# Tuning a minibinder for an archaeal NAD(P)H-dependent oxidoreductase

The starting design was a 77-residue helical minibinder aimed at an archaeal NAD(P)H-dependent oxidoreductase. All structures and binding effects described here were computed, and none was measured.

Target sequence: MASILIIAASDGNNLKLAEIIKEKGEEMGNQMSILDLCAVDFPLFTNARAKATETLEGLSEVMAQMAAVDSWFVVAPEYNGSFPSILNNTIAWLSREGDDFRDLFNSRKVGLGTHSGSDGIYVIVAMRQLFSYLGCNVLGRTLRTSYSKPANPDTIVAMLGELEK

Starting binder sequence: GITLPELARAVEELFAEFGEDPAYDRFGNVNGDLEPKEYLQELIKFLERELAKATDEEFRARLRELIEQAKEVLAEA

Modelled complex:
């Protein structure tokens, strides 16, 4: 049994993909939760806004949720060859917190997935670079889906099995 | 009837077959996160625009077939 947080970076098919992963993980006996970044809806990070914001509402709750689990499964669509801006924006706010925000990321096991309009290779590469840069241990296997390539339950099970270790 | 995944694969394969895969990829970039009803509505618009500018008779015939199939899937969605 492990605890796994699914982080969804859009409110369409990738949120539905998060729900599919959650259901499969629960069938395997894991504690599963979803962090919907669109529901969190942090304002766009700028230097001026960050300086003017003493306490961003909701930020400590997001940090606590991310810290309270063993591993993450991040799902995002491919927007213009990359991940959605909301993913980077959330991390920008997280990077302001604590004595060393890298504590949240260092050695964190992370799986990556996408429901995208095509093969989703670029968003996977972009997210791998992002999370590896932040210090995460990103799984080699990825979940790339689209309408023409539905989510493979065997891939989901294999990735969740790695995240359980 | 044809399922949404089968329809999507058929569209993808048709556009690759006729060298129009860049147009299909551009459609996907905008629409891939849309839920089924919205996705199908945008797909029909896209296919109709491609039909309007297509000159190859076989491609046009295949586009018309896919438009009809997409409308059928949408009606069931």
């Amino acid at each position: 049994m492990a605890s796994i947080l699914i982080i969804a970076a859009s409110d369409g098919n990738n949120l539905k993909l998060a729900e599919i992963i959650k259901e499969k993980g629960e069938e395997m006996g894991n504690q599963m939760s979803i962090l919907d970044l669109c529901a969190v809806d942090f304002p766009l990070f700028t230097n001026a806004r960050a300086k003017a914001t003493e306490t961003l509402e909701g930020l400590s709750e997001v940090m606590a949720q991310m810290a309270a689990v063993d591993s993450w499964f991040v799902v995002a669509p491919e927007y213009n060859g990359s991940f959605p801006s909301i993913l980077n924006n959330t991390i920008a706010w997280l990077s302001r917190e604590g004595d060393d925000f890298r504590d949240l990321f260092n050695s964190r096991k992370v799986g990556l997935g996408t429901h995208s309009g095509s093969d989703g290779i670029y968003v996977i590469v972009a997210m791998r670079q992002l999370f590896s840069y932040l210090g995460c241990n990103v799984l080699g296997r990825t979940l790339r889906t689209s309408y023409s390539k539905p989510a493979n339950p065997d891939t989901i099970v294999a990735m969740l099995g790695e995240l359980e270790k | 009837g044809i399922t949404l995944p089968e329809l999507a694969r058929a569209v993808e394969e048709l556009f690759a077959e006729f060298g129009e895969d860049p147009a299909y990829d551009r459609f996907g970039n905008v629409n891939g996160d849309l839920e089924p009803k919205e996705y199908l509505q945008e797909l029909i618009k896209f296919l109709e625009r491609e039909l309007a500018k297509a000159t190859d008779e076989e491609f046009r015939a295949r586009l018309r077939e896919l438009i009809e199939q997409a409308k059928e899937v949408l009606a069931e969605a």

The binder lay against a site made mostly of loops. Its first helix set Pro5, Ala8, Arg9 and Glu12 against the target's Tyr147, Ser148 and Pro150. Asn29, in its second helix, hydrogen-bonded to target Asn80. The following loop, Gly32 to Leu34, met the region around target Asn13, and Tyr39 in the third helix rested on target Tyr147.

Every change below was made in the binder, and each candidate was built on the best design so far.

## P5D, L34D and E35A

Pro5 rested on target Pro150, Leu34 hydrogen-bonded through its backbone to target Asn13 and Tyr147, and Glu35 grazed target Lys16. The binder with P5D, L34D and E35A was predicted to underperform the starting design.

Asp34 kept the backbone bonds and binder Pro36 settled against Tyr147, but Asp5 only brushed Pro150. Losing that nonpolar contact may have hurt, though no single change could be blamed.

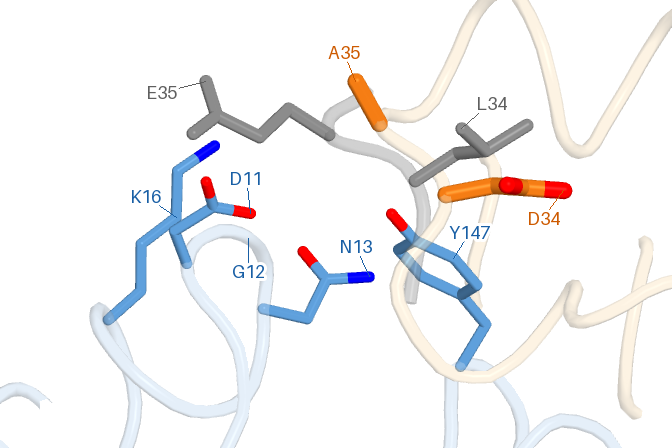
L34D and E35A near target Asn13, Lys16 and Tyr147, with old side chains gray, new ones orange and target residues blue. These views use one predicted model apiece and draw its polar contacts as dashes; the discussion ignores those that don't recur across predictions.

## Y39K

Tyr39 lay against target Tyr147. The Y39K variant was expected to bind far less tightly than the starting design.

It had no reliable docked position. A flexible, charged lysine was probably a poor substitute for a broad ring against an aromatic neighbor.

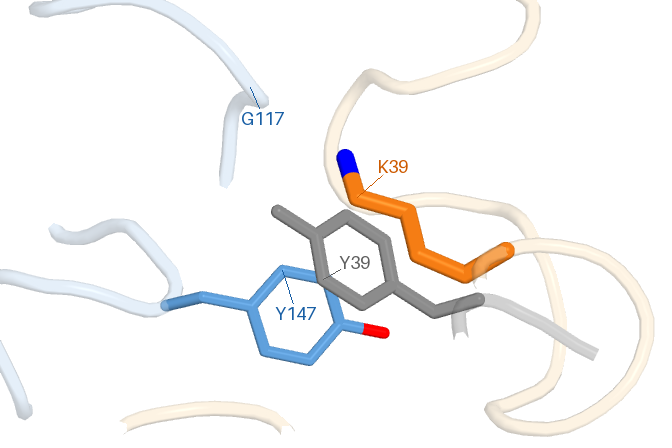
Y39K beside target Gly117 and Tyr147.

## D33T

Asp33 hydrogen-bonded to target Ser10 and Asn14 and to the backbone of Asn13 and Asn14, while touching Gly12 and Pro77. In the model, the D33T variant engaged the target less strongly than the starting design did.

Thr33 held only a backbone bond to Asn13, and binder Arg9 and Asn29 lost their hydrogen bonds too. A carboxylate can accept bonds from several donors at once, which threonine's hydroxyl likely could not reproduce.

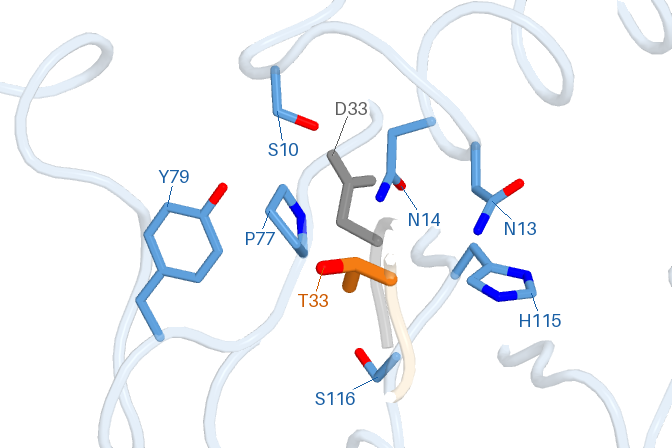
D33T among target Ser10, Asn13, Asn14 and Pro77.

## L34P

Leu34 used its backbone to bond with target Asn13 and Tyr147. Computationally, the binder carrying L34P bound very unfavorably compared with the starting design.

No convincing complex emerged. Proline lacks an amide hydrogen and restricts backbone angles, either of which could have disrupted this loop.

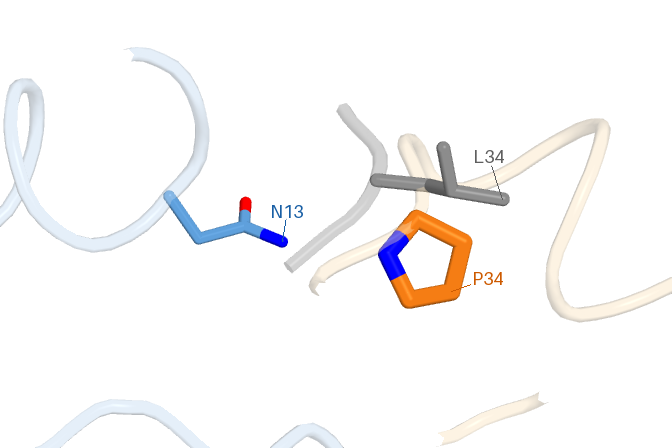
L34P next to target Asn13.

## D25R

Asp25, in the second helix, made only glancing contact with target Ser118. With D25R, predicted binding went up.

Arg25 formed a salt bridge with target Asp119, and binder Asn29 gained a backbone-to-backbone bond with target Asn80. The longer, positive side chain may have suited this acidic patch. D25R was carried forward.

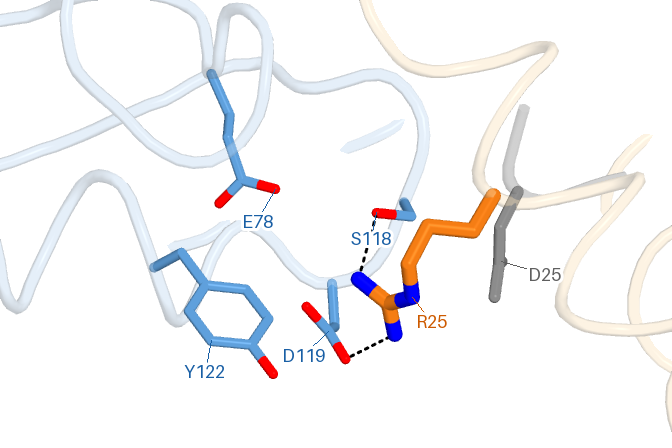
D25R near target Glu78, Ser118, Asp119 and Tyr122.

## E12F

Glu12 hydrogen-bonded to target Ser148. In the E12F variant, the modelled association was much weaker than in the best design so far.

Phe12 found no lasting contact. Its ring could not replace the hydrogen bond and apparently gained no nonpolar partner in return.

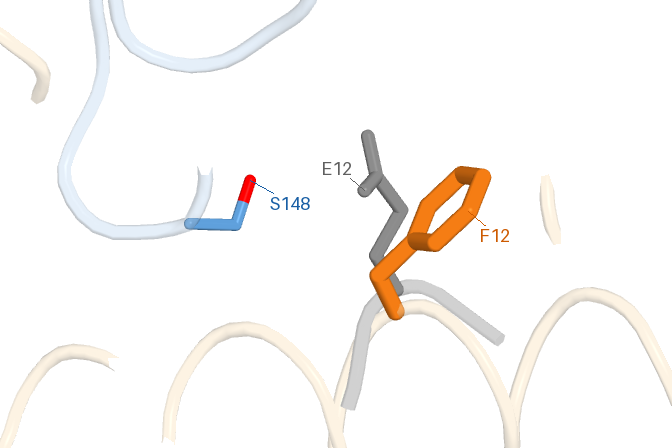
E12F beside target Ser148.

## E12S, G32E and D33W

Glu12 bonded to target Ser148, Gly32's backbone to target Asn13 and His115, and Asp33 to the target stretch from Ser10 to Asn14. The binder with E12S, G32E and D33W was predicted to fall far short of the best design so far.

Its placement was uncertain. Larger side chains may have crowded the loop, but the effects of the three changes could not be separated.

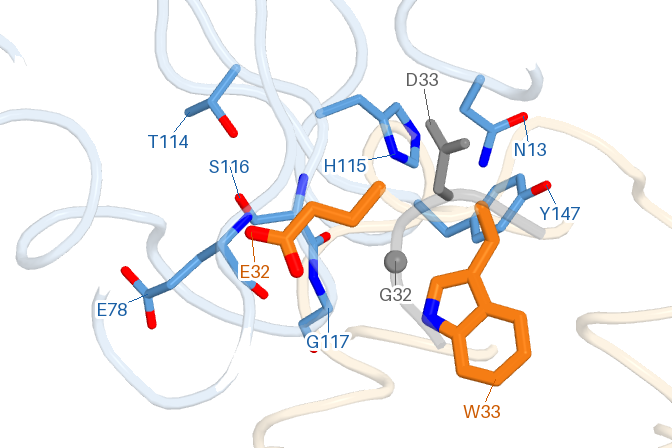
G32E and D33W laid onto the earlier design's pose, near target Asn13, Glu78 and His115.

## V30Y

Val30, in the second helix, leaned on target Tyr79. The V30Y variant was expected to bind much less tightly than the best design so far.

It could not be placed with confidence. Tyrosine may simply have been too large for the space.

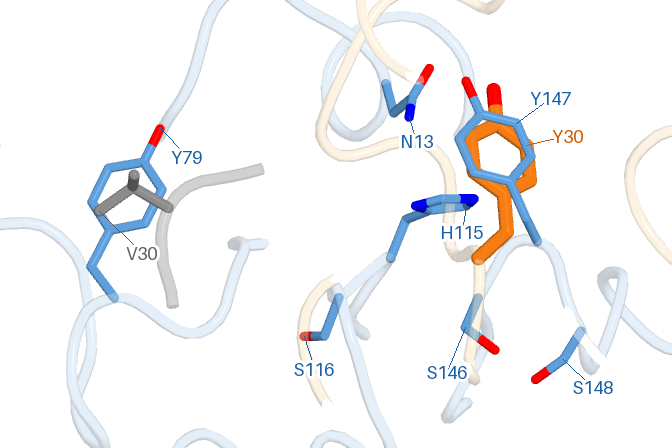
V30Y laid onto the earlier design's pose, with target Tyr79, His115 and Tyr147.

## R25D, N29S and E76A

Arg25 paired with target Asp119, Asn29 held target Asn80 through side chain and backbone, and Glu76 had no stable contact. The variant with R25D, N29S and E76A engaged the target about as strongly as the best design so far did, by prediction, and was not kept.

The salt bridge vanished, while Ser29 retained only the backbone bond to Asn80. Since R25D undid an earlier gain, the other changes may have compensated, but the contacts did not show how.

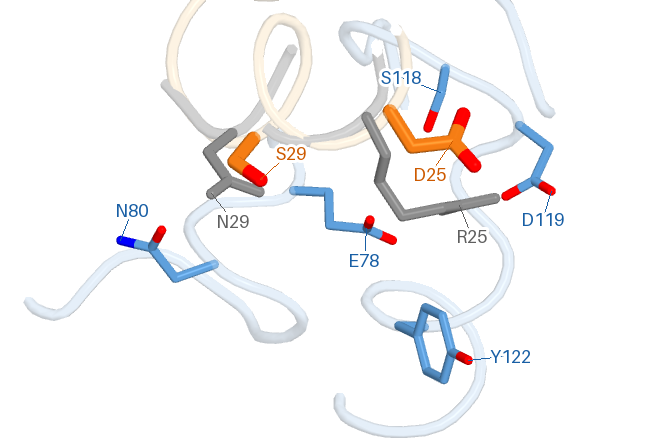
R25D and N29S near target Glu78, Asn80 and Asp119.

## R25L

Arg25 again started out bridged to target Asp119. Computationally, the binder carrying R25L bound unfavorably compared with the best design so far.

Leu25 merely skimmed target Ser118. A shorter, nonpolar side chain probably had little to offer these polar surroundings.

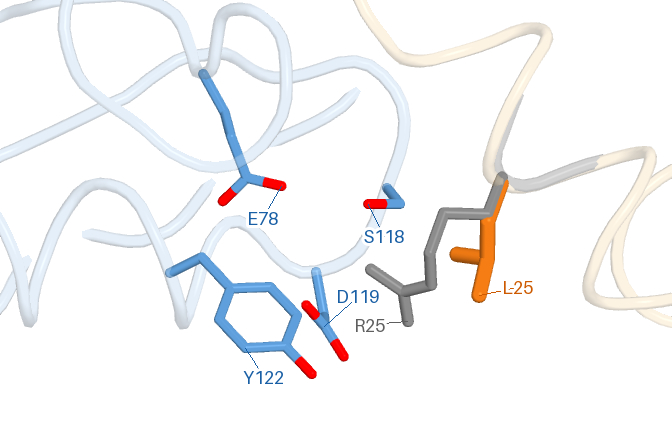
R25L with target Ser118, Asp119 and Tyr122.

## R25E

This change reversed the charge that faced target Asp119. With R25E, predicted binding stayed about level, and arginine was retained.

Glu25 sat near Asp119 despite their like charges, so the salt bridge was apparently dispensable. Length and polarity may have mattered more than the sign of the charge, although the contacts left this unexplained.

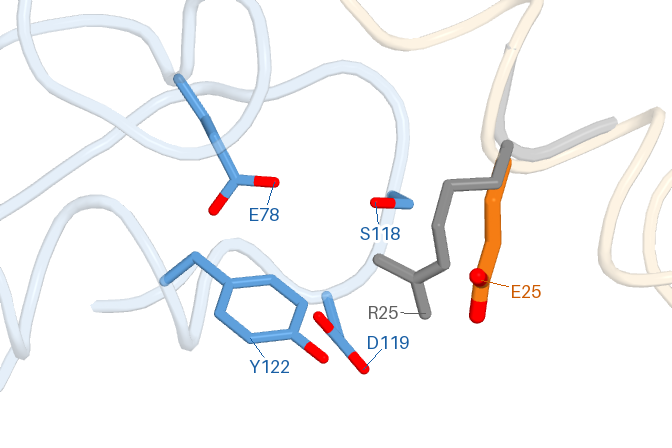
R25E with target Glu78 and Asp119.

## G32N

Gly32 made backbone hydrogen bonds to target Asn13 and His115. In the G32N variant, computed binding was weaker than in the best design so far.

Asn32 kept the Asn13 bond, reached the backbone of target Glu78 and touched Ser116. However, the His115 bond disappeared, as did the binder's Arg25 salt bridge and Asn29 backbone bond. Making room for a side chain probably shifted the neighboring helix.

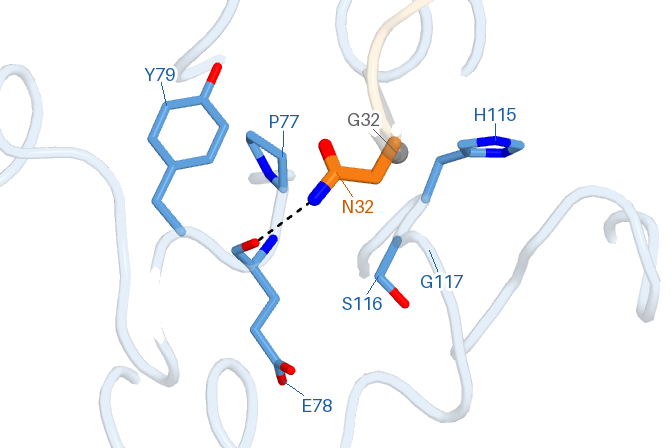
G32N among target Glu78, His115 and Ser116.

## L34V

Leu34's links to target Asn13 and Tyr147 ran through its backbone. The binder with L34V was predicted to underperform the best design so far by a wide margin.

No dependable binding arrangement was found. Valine branches close to the backbone and, like proline, may have disfavored the loop shape that both leucine and aspartate allowed.

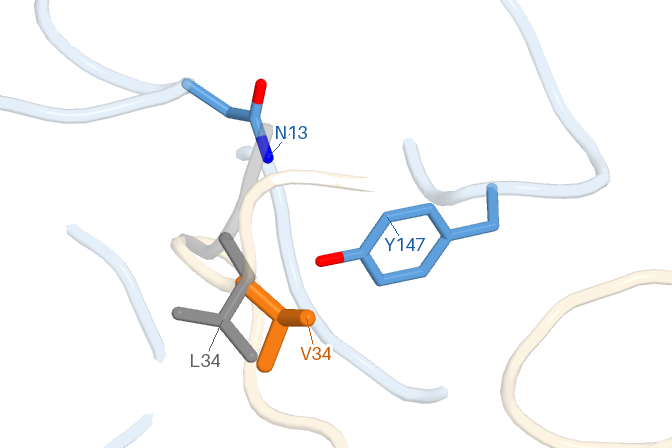
L34V beside target Asn13 and Tyr147.

## R25K

Arg25 supplied the positive partner for target Asp119. The R25K variant was expected to bind about as well as the best design so far.

Lys25 preserved the salt bridge, consistent with a position that accepted various long, charged side chains. Arginine stayed.

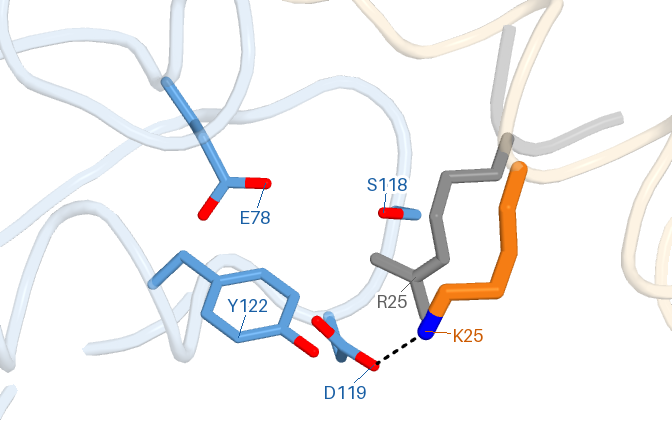
R25K near target Glu78 and Asp119.

## N29D

Asn29 nestled against target Asn80, hydrogen-bonding through side chain and backbone. In the model, the N29D variant engaged the target more strongly than the best design so far did.

Asp29 kept the close fit and backbone bond, but lost the side-chain bond and lay near the like-charged target Glu78. Meanwhile, binder Arg25 came to rest on target Tyr122. That added contact may have outweighed the costs. N29D was carried forward.

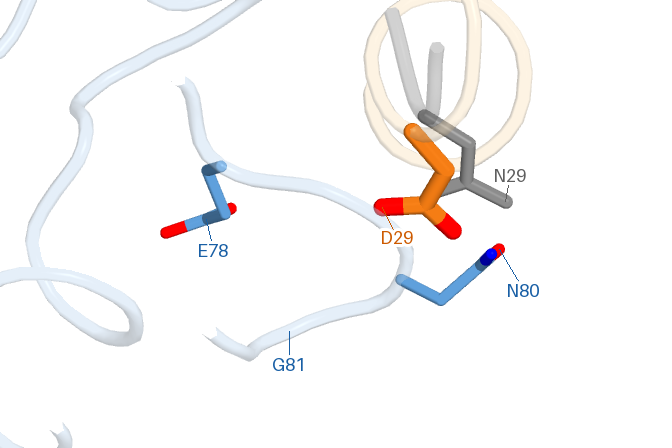
N29D with target Glu78, Asn80 and Gly81.

## V30T, N31T and A77V

Val30 now only grazed target Asn80, while Asn31 and Ala77 had no persistent contacts. Computationally, the binder carrying V30T, N31T and A77V bound favorably compared with the best design so far.

Thr30 lightly touched target Tyr79 and Asn80, Thr31 brushed Gly117, and Val77 made no steady contact. Binder Tyr24 newly rested on target Ser118, suggesting a subtle reseating that could not be credited to any one change. All three were kept.

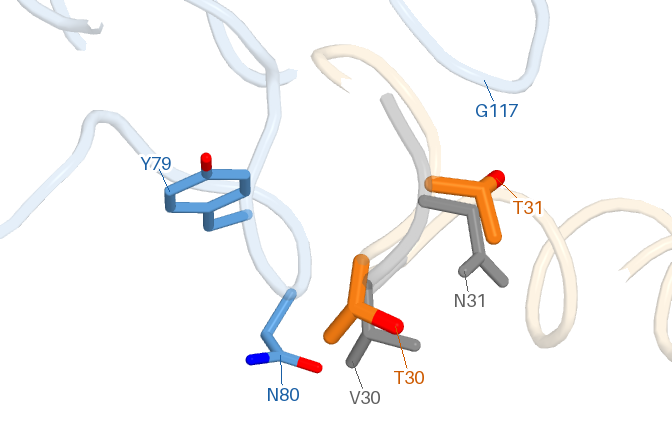
V30T and N31T near target Tyr79, Asn80 and Gly117.

## The resulting design

The best design overall carried D25R, N29D, V30T, N31T and A77V, and was predicted to bind far better than the start. In its confidently modelled interface, Arg25 bridged both target Glu78 and Asp119, and Glu35 paired with target Lys16.

Final binder sequence: GITLPELARAVEELFAEFGEDPAYRRFGDTTGDLEPKEYLQELIKFLERELAKATDEEFRARLRELIEQAKEVLAEV

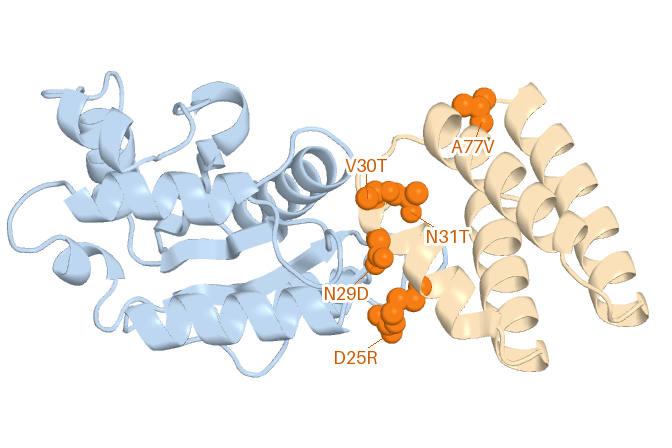
The final complex, with the target pale blue, the binder pale orange and side chains that differ from the start as orange spheres.

## What this target wants from a binder

The predictions favored preserving the binder's central loop: glycine at 32, aspartate at 33 to bond with the target's Ser10 to Asn14 stretch, and leucine at 34 with its backbone free to meet target Asn13 and Tyr147. They also favored an aromatic Tyr39 against target Tyr147 and a hydrogen-bonding Glu12 facing target Ser148.

The binder's second helix offered room to improve. The models preferred a long, charged side chain at 25 near target Asp119, aspartate at 29 against target Asn80, and a compact residue such as valine or threonine at 30.

They disfavored adding a side chain at 32, proline or valine at 34, aromatic rings at 12 or 30, leucine at 25, threonine at 33 and lysine at 39.